Binder mutations at the surface of a putative dehydratase

The target is a putative pterin-4-alpha-carbinolamine dehydratase from Dokdonia.

Target sequence: MKLTDDQINNRLEDFPDWEYDDNAIHTTIEFENFREVFATMTRIAFECEKMDHHPTWTNTYNELEISLNTHDADGVTEKDFDLAAAIDDILGA

Starting minibinder sequence: GSEEEEKAGKGLRMKIEFDKNDNPEVEIYAEMPDDPDAREEMKENLRWQEAFAEWILRRFRKS

The two are predicted to dock like this:
Amino acid sequence: MKLTDDQINNRLEDFPDWEYDDNAIHTTIEFENFREVFATMTRIAFECEKMDHHPTWTNTYNELEISLNTHDADGVTEKDFDLAAAIDDILGA
Amino acid sequence: GSEEEEKAGKGLRMKIEFDKNDNPEVEIYAEMPDDPDAREEMKENLRWQEAFAEWILRRFRKS
Repeated sequence: MKLTDDQINNRLEDFPDWEYDDNAIHTTIEFENFREVFATMTRIAFECEKMDHHPTWTNTYNELEISLNTHDADGVTEKDFDLAAAIDDILGA
Repeated sequence: GSEEEEKAGKGLRMKIEFDKNDNPEVEIYAEMPDDPDAREEMKENLRWQEAFAEWILRRFRKS
């Protein structure tokens, strides 16, 4: 179910690398090179398949922008935060 | 930002988004450099992006 702005901002306190804007949560990561971005995108893609949820992502050479919301809810849901947590685990593992 | 960081990334971009029906859409933009070594590296990276895009399109497309 769609989260309120207050709920989203509260949840983001556990996600310091993510920001809430434009009805989505966003992060931008810079990697050392394209190989690292590609490997990371591949790991994220498998999580997306497993969770049946997907981001908007833009890879610009060594940068990866990720934006999450839930189209059916027209906003941010717990699914978005579940995927954000999985992404953070991949980035921090 | 740093000028070293600014040199990275302008010539190769892939955007993957999902439309309102949850079908994937992919855009790839590549500005081919004149330098032969940079061109070869970009061609290899583009090949990897295309393979990734094909996998996303095949796996997530709804019939």

All structures and effects on binding described here are computed predictions, not measurements.

The first candidate is F18T/K20E. In the binder's first strand, Phe18 rests against target His54 and hydrogen-bonds through its backbone to target His71, which loop residue Lys20 only brushes. The candidate ranks about level with the starting design, which remains the parent sequence, meaning the best design so far. Thr18 keeps the His54 contact and Glu20 leans on His71, but the hydrogen bonds to His71 from binder positions 18 and 22 disappear. Gains and losses may cancel.

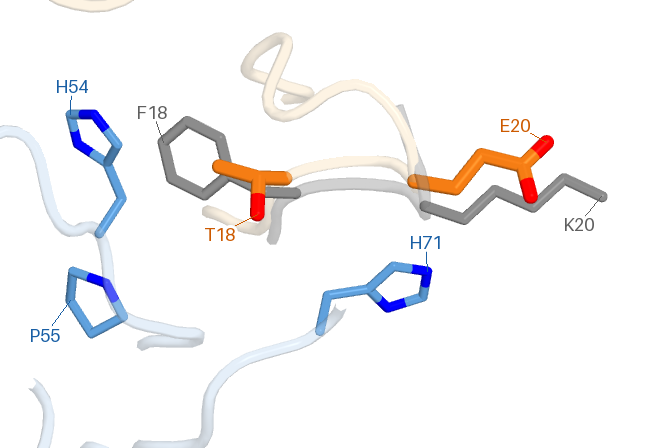
F18T/K20E is shown with old side chains in gray, new ones in orange, and target His54, Pro55 and His71 in blue. In every panel, a dashed line is a polar contact in that particular model; only those that persist from model to model count as bonds in the text.

K15A/K20M replaces two binder lysines: Lys15 grazes target Thr56, Trp57 and Thr58, and Lys20 grazes target His71. The predicted effect is neutral. Ala15 and Met20 make equally faint contacts, suggesting that neither lysine contributes much.

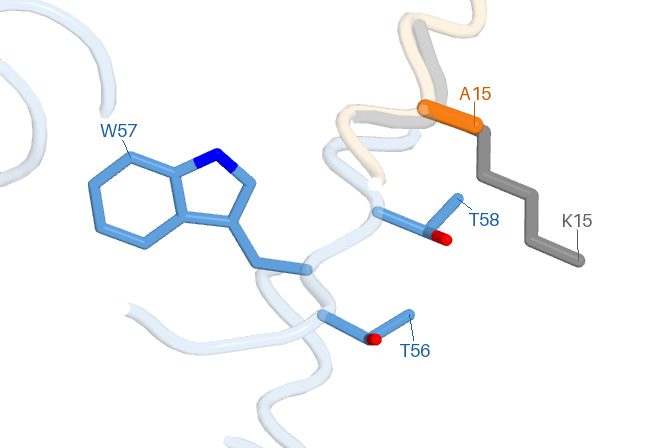
K15A is shown beside target Thr56, Trp57 and Thr58.

F18T/Q49L changes binder Phe18, beside target His54 and His71, along with Gln49 in the second helix, which touches target Phe34 and hydrogen-bonds to target Asn59. This candidate ranks higher and becomes the parent sequence. Leu49 gives up the hydrogen bond but meets both Phe34 and Phe38 of the target, while Thr18 hydrogen-bonds to His71. Binder Lys62 also gains a salt bridge to target Asp52. Leucine plausibly suits the aromatic patch better than polar glutamine, although it is never tested alone.

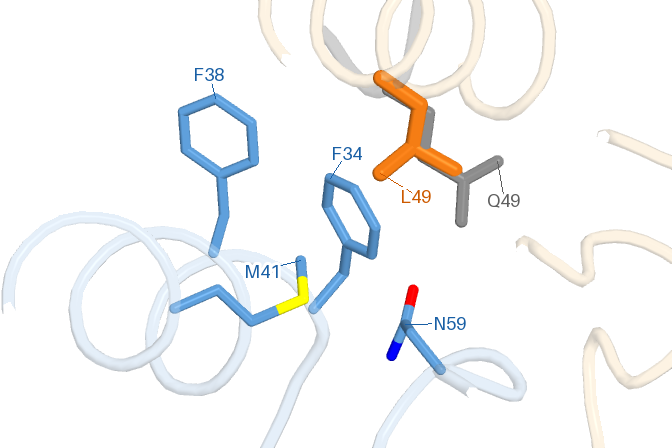
Q49L is shown with target Phe34, Phe38, Met41 and Asn59.

E17L replaces a glutamate in the binder's first strand that lies against target Thr56. The ranking hardly moves. Leu17 only skims Thr56, so the added hydrophobic surface probably finds little to bury itself against.

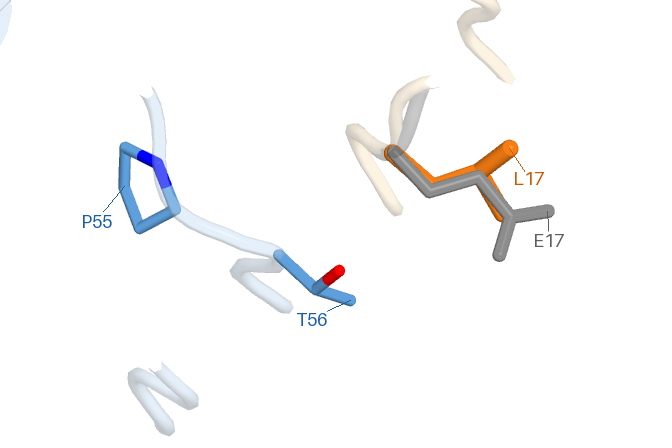
E17L is shown next to target Pro55 and Thr56.

F52Y/I56R alters the binder's second helix, where Phe52 nestles among target Phe38, Met41, Thr42, Ala45 and Trp57, and Ile56 lightly touches the last two. The pair is computed to be strongly unfavorable. No reliable bound arrangement emerges, so the new contacts are unknown. A hydroxyl and a positive charge could each be costly at this largely nonpolar site.

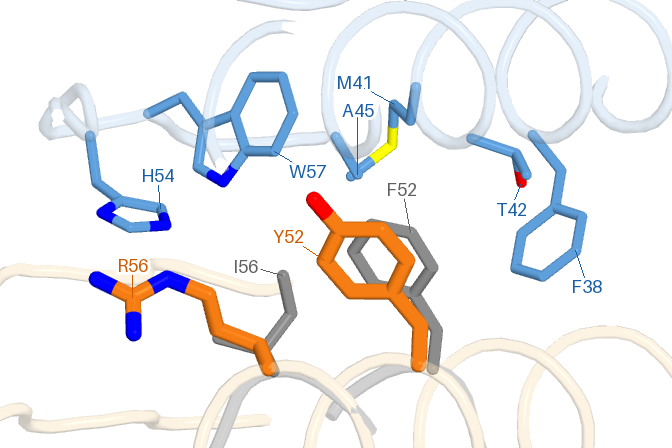
F52Y/I56R is shown with target Phe38, Met41, Thr42, Ala45, His54 and Trp57.

G9I adds a side chain in the binder's first helix, where Gly9 scarcely reaches target Tyr61. The candidate ranks about the same as the parent sequence. Ile9 does settle against the tyrosine, which shows that a new contact need not bring a predicted gain.

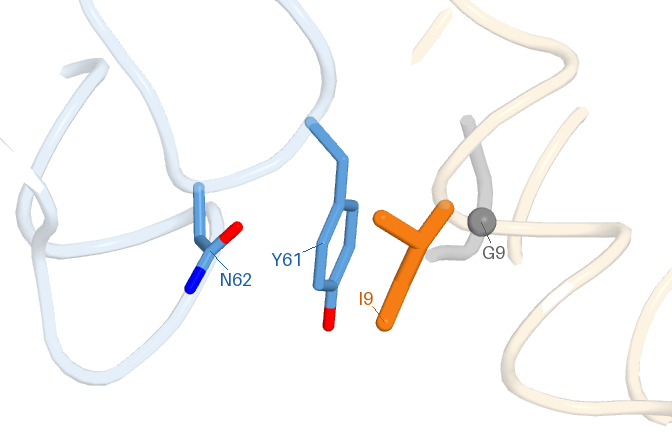
G9I is shown near target Tyr61 and Asn62.

K15L changes the binder lysine that brushes target Thr56, Trp57 and Thr58. Essentially no effect is predicted. Leu15 stays just as loosely engaged with those residues, consistent with a tolerant position.

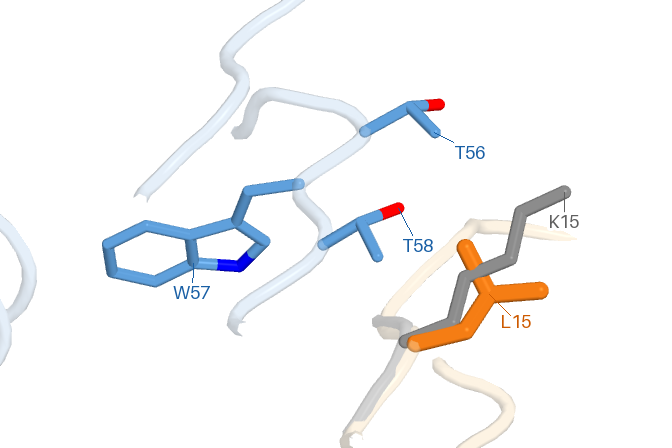
K15L is shown alongside target Thr56, Trp57 and Thr58.

I16V shortens binder Ile16, which both presses against target Trp57 and pairs with it through a backbone hydrogen bond. The computed effect is again neutral. Val16 preserves both interactions, so a smaller branched, nonpolar side chain appears sufficient.

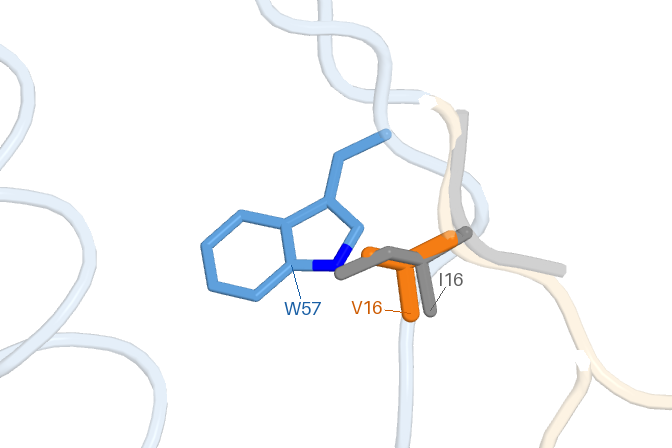
I16V is shown with target Trp57.

A8R/F52W combines a mutation at binder Ala8, which has no lasting target contact, with one at Phe52, in the patch around target Phe38 and Trp57. The candidate ranks lower. Arg8 remains unengaged, while Trp52 hydrogen-bonds to target Thr42 but loses target Ala45, and binder Phe60 parts from target Cys48. The larger ring may disturb how the helix sits.

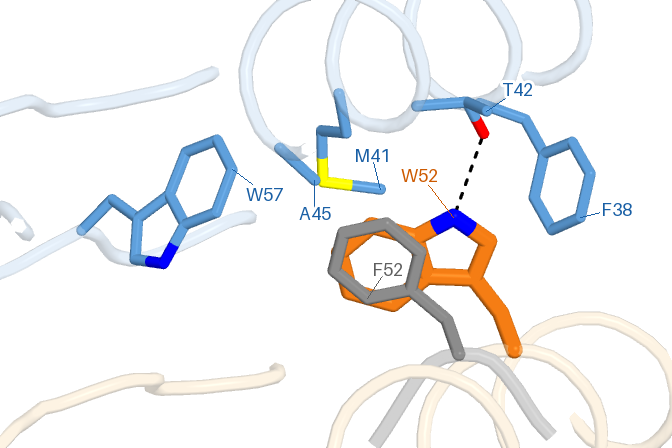
F52W is shown among target Phe38, Met41, Thr42, Ala45 and Trp57.

F52D changes only binder Phe52, removing the ring that touches target Phe38, Met41, Thr42, Ala45 and Trp57. This mutation is predicted to destabilize the complex severely. The binder can no longer be placed with confidence. Aspartate probably both forfeits the ring's hydrophobic contacts and brings a charge to a surface poorly suited to it.

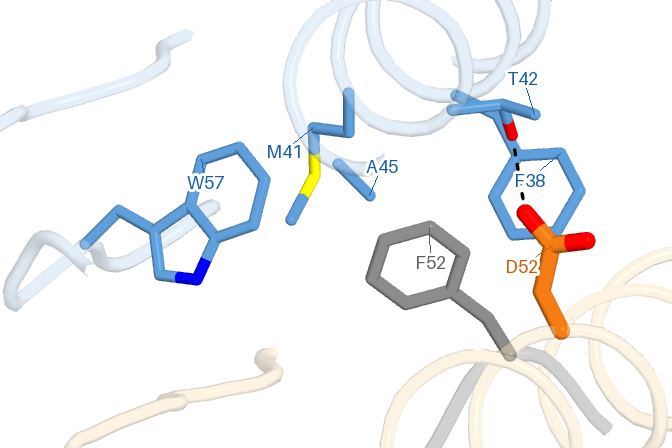
F52D is shown with target Phe38, Met41, Thr42, Ala45 and Trp57.

G9Y/M14S replaces binder Gly9, near target Tyr61, and Met14, a strand residue that contacts target Met41 and pairs with the backbone of target Asn59. The predicted effect is negative. Tyr9 lies against Tyr61, and Ser14 retains the backbone bond but no longer reaches Met41. Lost nonpolar contact is a plausible cause, though the bulky tyrosine could also be responsible.

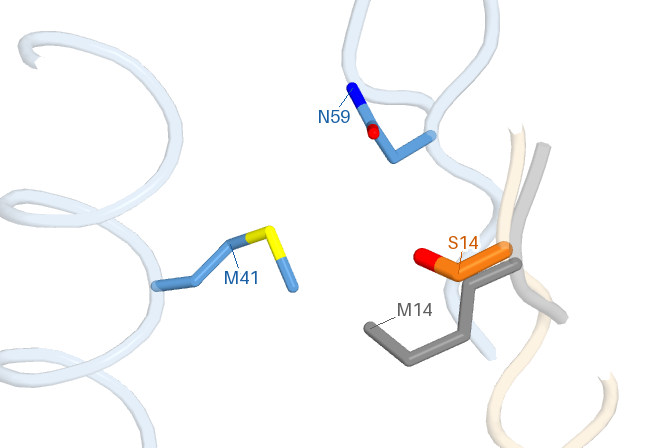
M14S is shown beside target Met41 and Asn59.

F52W/K62R changes binder Phe52 in the nonpolar patch and loop residue Lys62, which forms a salt bridge with target Asp52. It ranks worse than the parent sequence. Arg62 maintains the bridge, whereas Trp52 again trades target Ala45 for a hydrogen bond to target Thr42, and binder Phe60 again loses target Cys48. The same pattern with a different partner mutation points toward tryptophan, without isolating it.

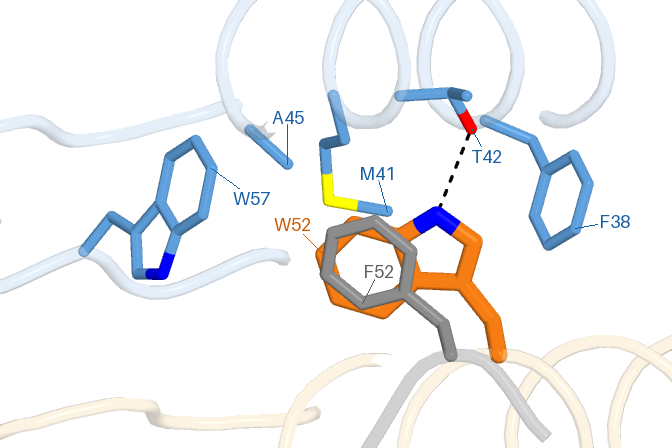
F52W is shown facing target Phe38, Met41, Thr42, Ala45 and Trp57.

In A8V/R13D, the binder residues replaced are the unengaged Ala8 and strand residue Arg13, which rests on target Thr58. The combination is computed to be unfavorable. Val8 makes no persistent contact, Asp13 touches target Thr60 instead, and the salt bridge from binder Lys62 to target Asp52 is lost. Other contacts come and go, offering no clear explanation.

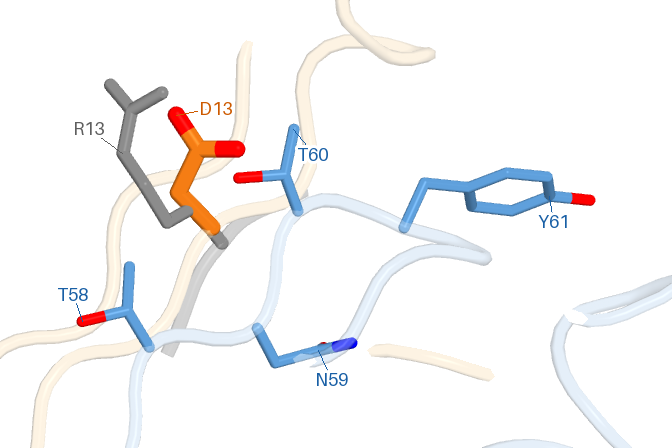
R13D is shown with target Thr58, Asn59, Thr60 and Tyr61.

D22G/S63R removes Asp22 of the binder's second strand, which hydrogen-bonds to target His71 and lies close to target Asp72, and replaces terminal Ser63, which has no regular partner. The predicted effect is positive, and both mutations enter the parent sequence. Gly22 hardly contacts His71, but binder Thr18 now rests against it and the backbone of binder Lys20 hydrogen-bonds to it. Arg63 finds no steady partner. Relief of repulsion between the aspartates is a likely contributor, although the added positive charge may also help at a distance.

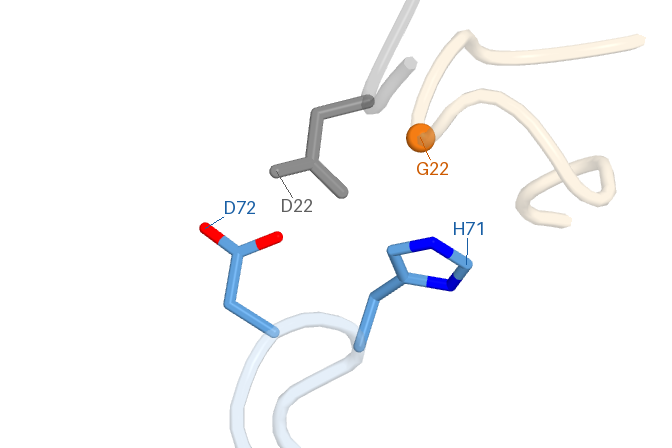
D22G is shown near target His71 and Asp72.

K15R/F52I changes binder Lys15, loosely beside target residues 56 to 58, and Phe52, which now contacts target Phe38, Met41, Ala45 and Trp57. This candidate ranks far lower. Arg15 gains a hydrogen bond to target Thr58, but Ile52 reaches only Phe38 and Met41. Since position 15 tolerates other mutations, the likelier cause is that isoleucine cannot span the patch.

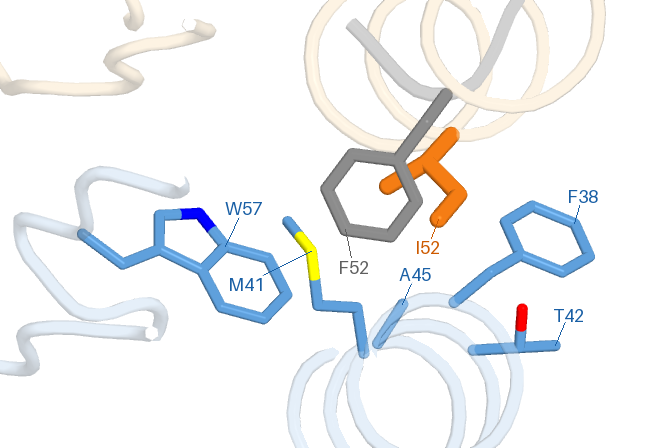
F52I is shown among target Phe38, Met41, Thr42, Ala45 and Trp57.

G9L replaces the binder glycine at the edge of target Tyr61. The mutation is predicted to stabilize the complex and joins the parent sequence. Leu9 sits against Tyr61, and binder Glu6 gains a hydrogen bond to target Asn62. Isoleucine and tyrosine also reach Tyr61 in candidates that bring no gain, so contact alone is not the explanation. Leucine's shape and its preference for helices may make the difference.

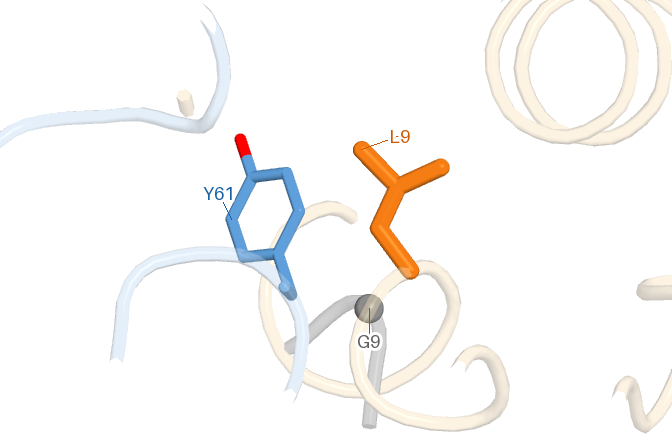
G9L is shown next to target Tyr61.

R13H/F52I alters binder Arg13, now only skimming target residues 58 to 60, and Phe52, still touching target Phe38, Met41, Ala45 and Trp57. The predicted effect is strongly negative. His13 hydrogen-bonds to target Thr60, but Ile52 once more misses Ala45 and Trp57. Binder Glu6 and Lys10 also lose their respective bonds to target Asn62 and Glu63. Poor coverage by isoleucine is again the likely problem, though histidine may contribute.

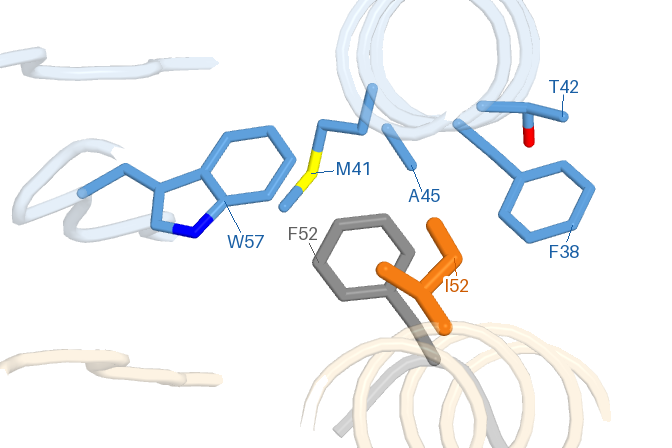
F52I is shown with target Phe38, Met41, Thr42, Ala45 and Trp57.

I16T mutates binder Ile16, which meets target Trp57 through both backbone and side chain. The candidate ranks much worse. Thr16 keeps both contacts and even adds a hydrogen bond to the Trp57 backbone, while binder Trp48 loses target Phe34. These changes hardly account for so large a drop. Because similarly sized valine is tolerated in an earlier parent sequence, the cost may lie in burying a polar hydroxyl.

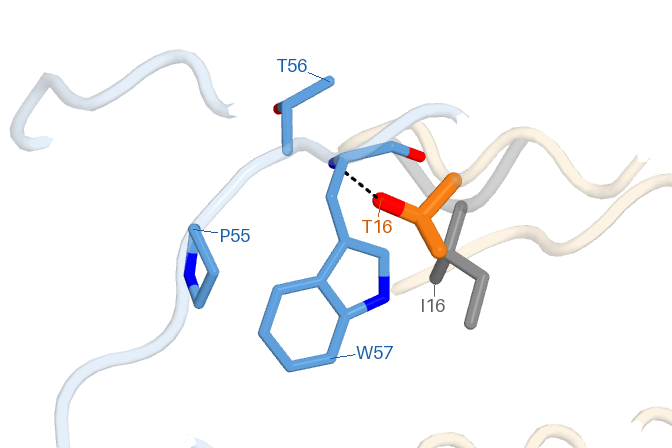
I16T is shown beside target Pro55, Thr56 and Trp57.

The best design overall carries G9L/F18T/D22G/Q49L/S63R. It ranks far higher than the starting design, and its interface is predicted with confidence.

Final sequence: GSEEEEKALKGLRMKIETDKNGNPEVEIYAEMPDDPDAREEMKENLRWLEAFAEWILRRFRKR

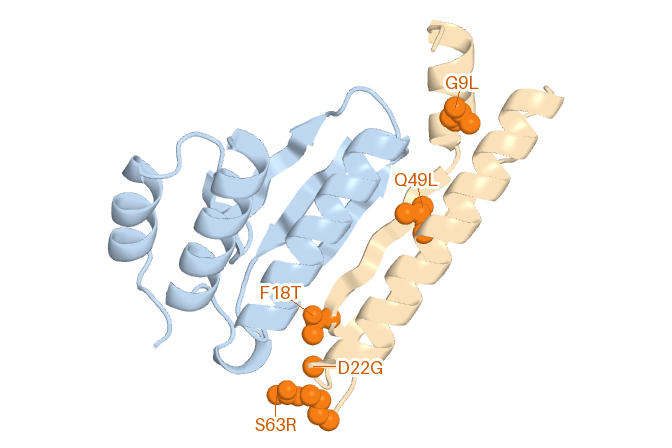
The final complex is shown with the target in pale blue, the binder in pale orange, and the side chains that differ from the start as orange spheres.

The predictions favor a binder that pairs a strand with the target and lays a helix over its nonpolar patch. Binder Leu12, Met14 and Ile16 form backbone hydrogen bonds with target Tyr61, Asn59 and Trp57, respectively, and position 16 calls for a nonpolar side chain such as isoleucine or valine. In the second helix, phenylalanine fares best of the residues tried at position 52, spanning target Phe38, Met41, Ala45 and Trp57. Binder Trp48 and Leu49 cover target Phe34, and binder Arg59 forms salt bridges with target Glu49 and Asp52.

At the edges, the predictions favor leucine at binder position 9 against target Tyr61 and, less certainly, no negative charge at position 22 near target Asp72. Binder positions 15, 17 and 20 appear tolerant. The clearest choices to avoid are aspartate at 52 and threonine at 16. Isoleucine, tyrosine or tryptophan at 52, arginine at 56, serine at 14 and aspartate at 13 also warrant caution, although that evidence comes only from paired mutations.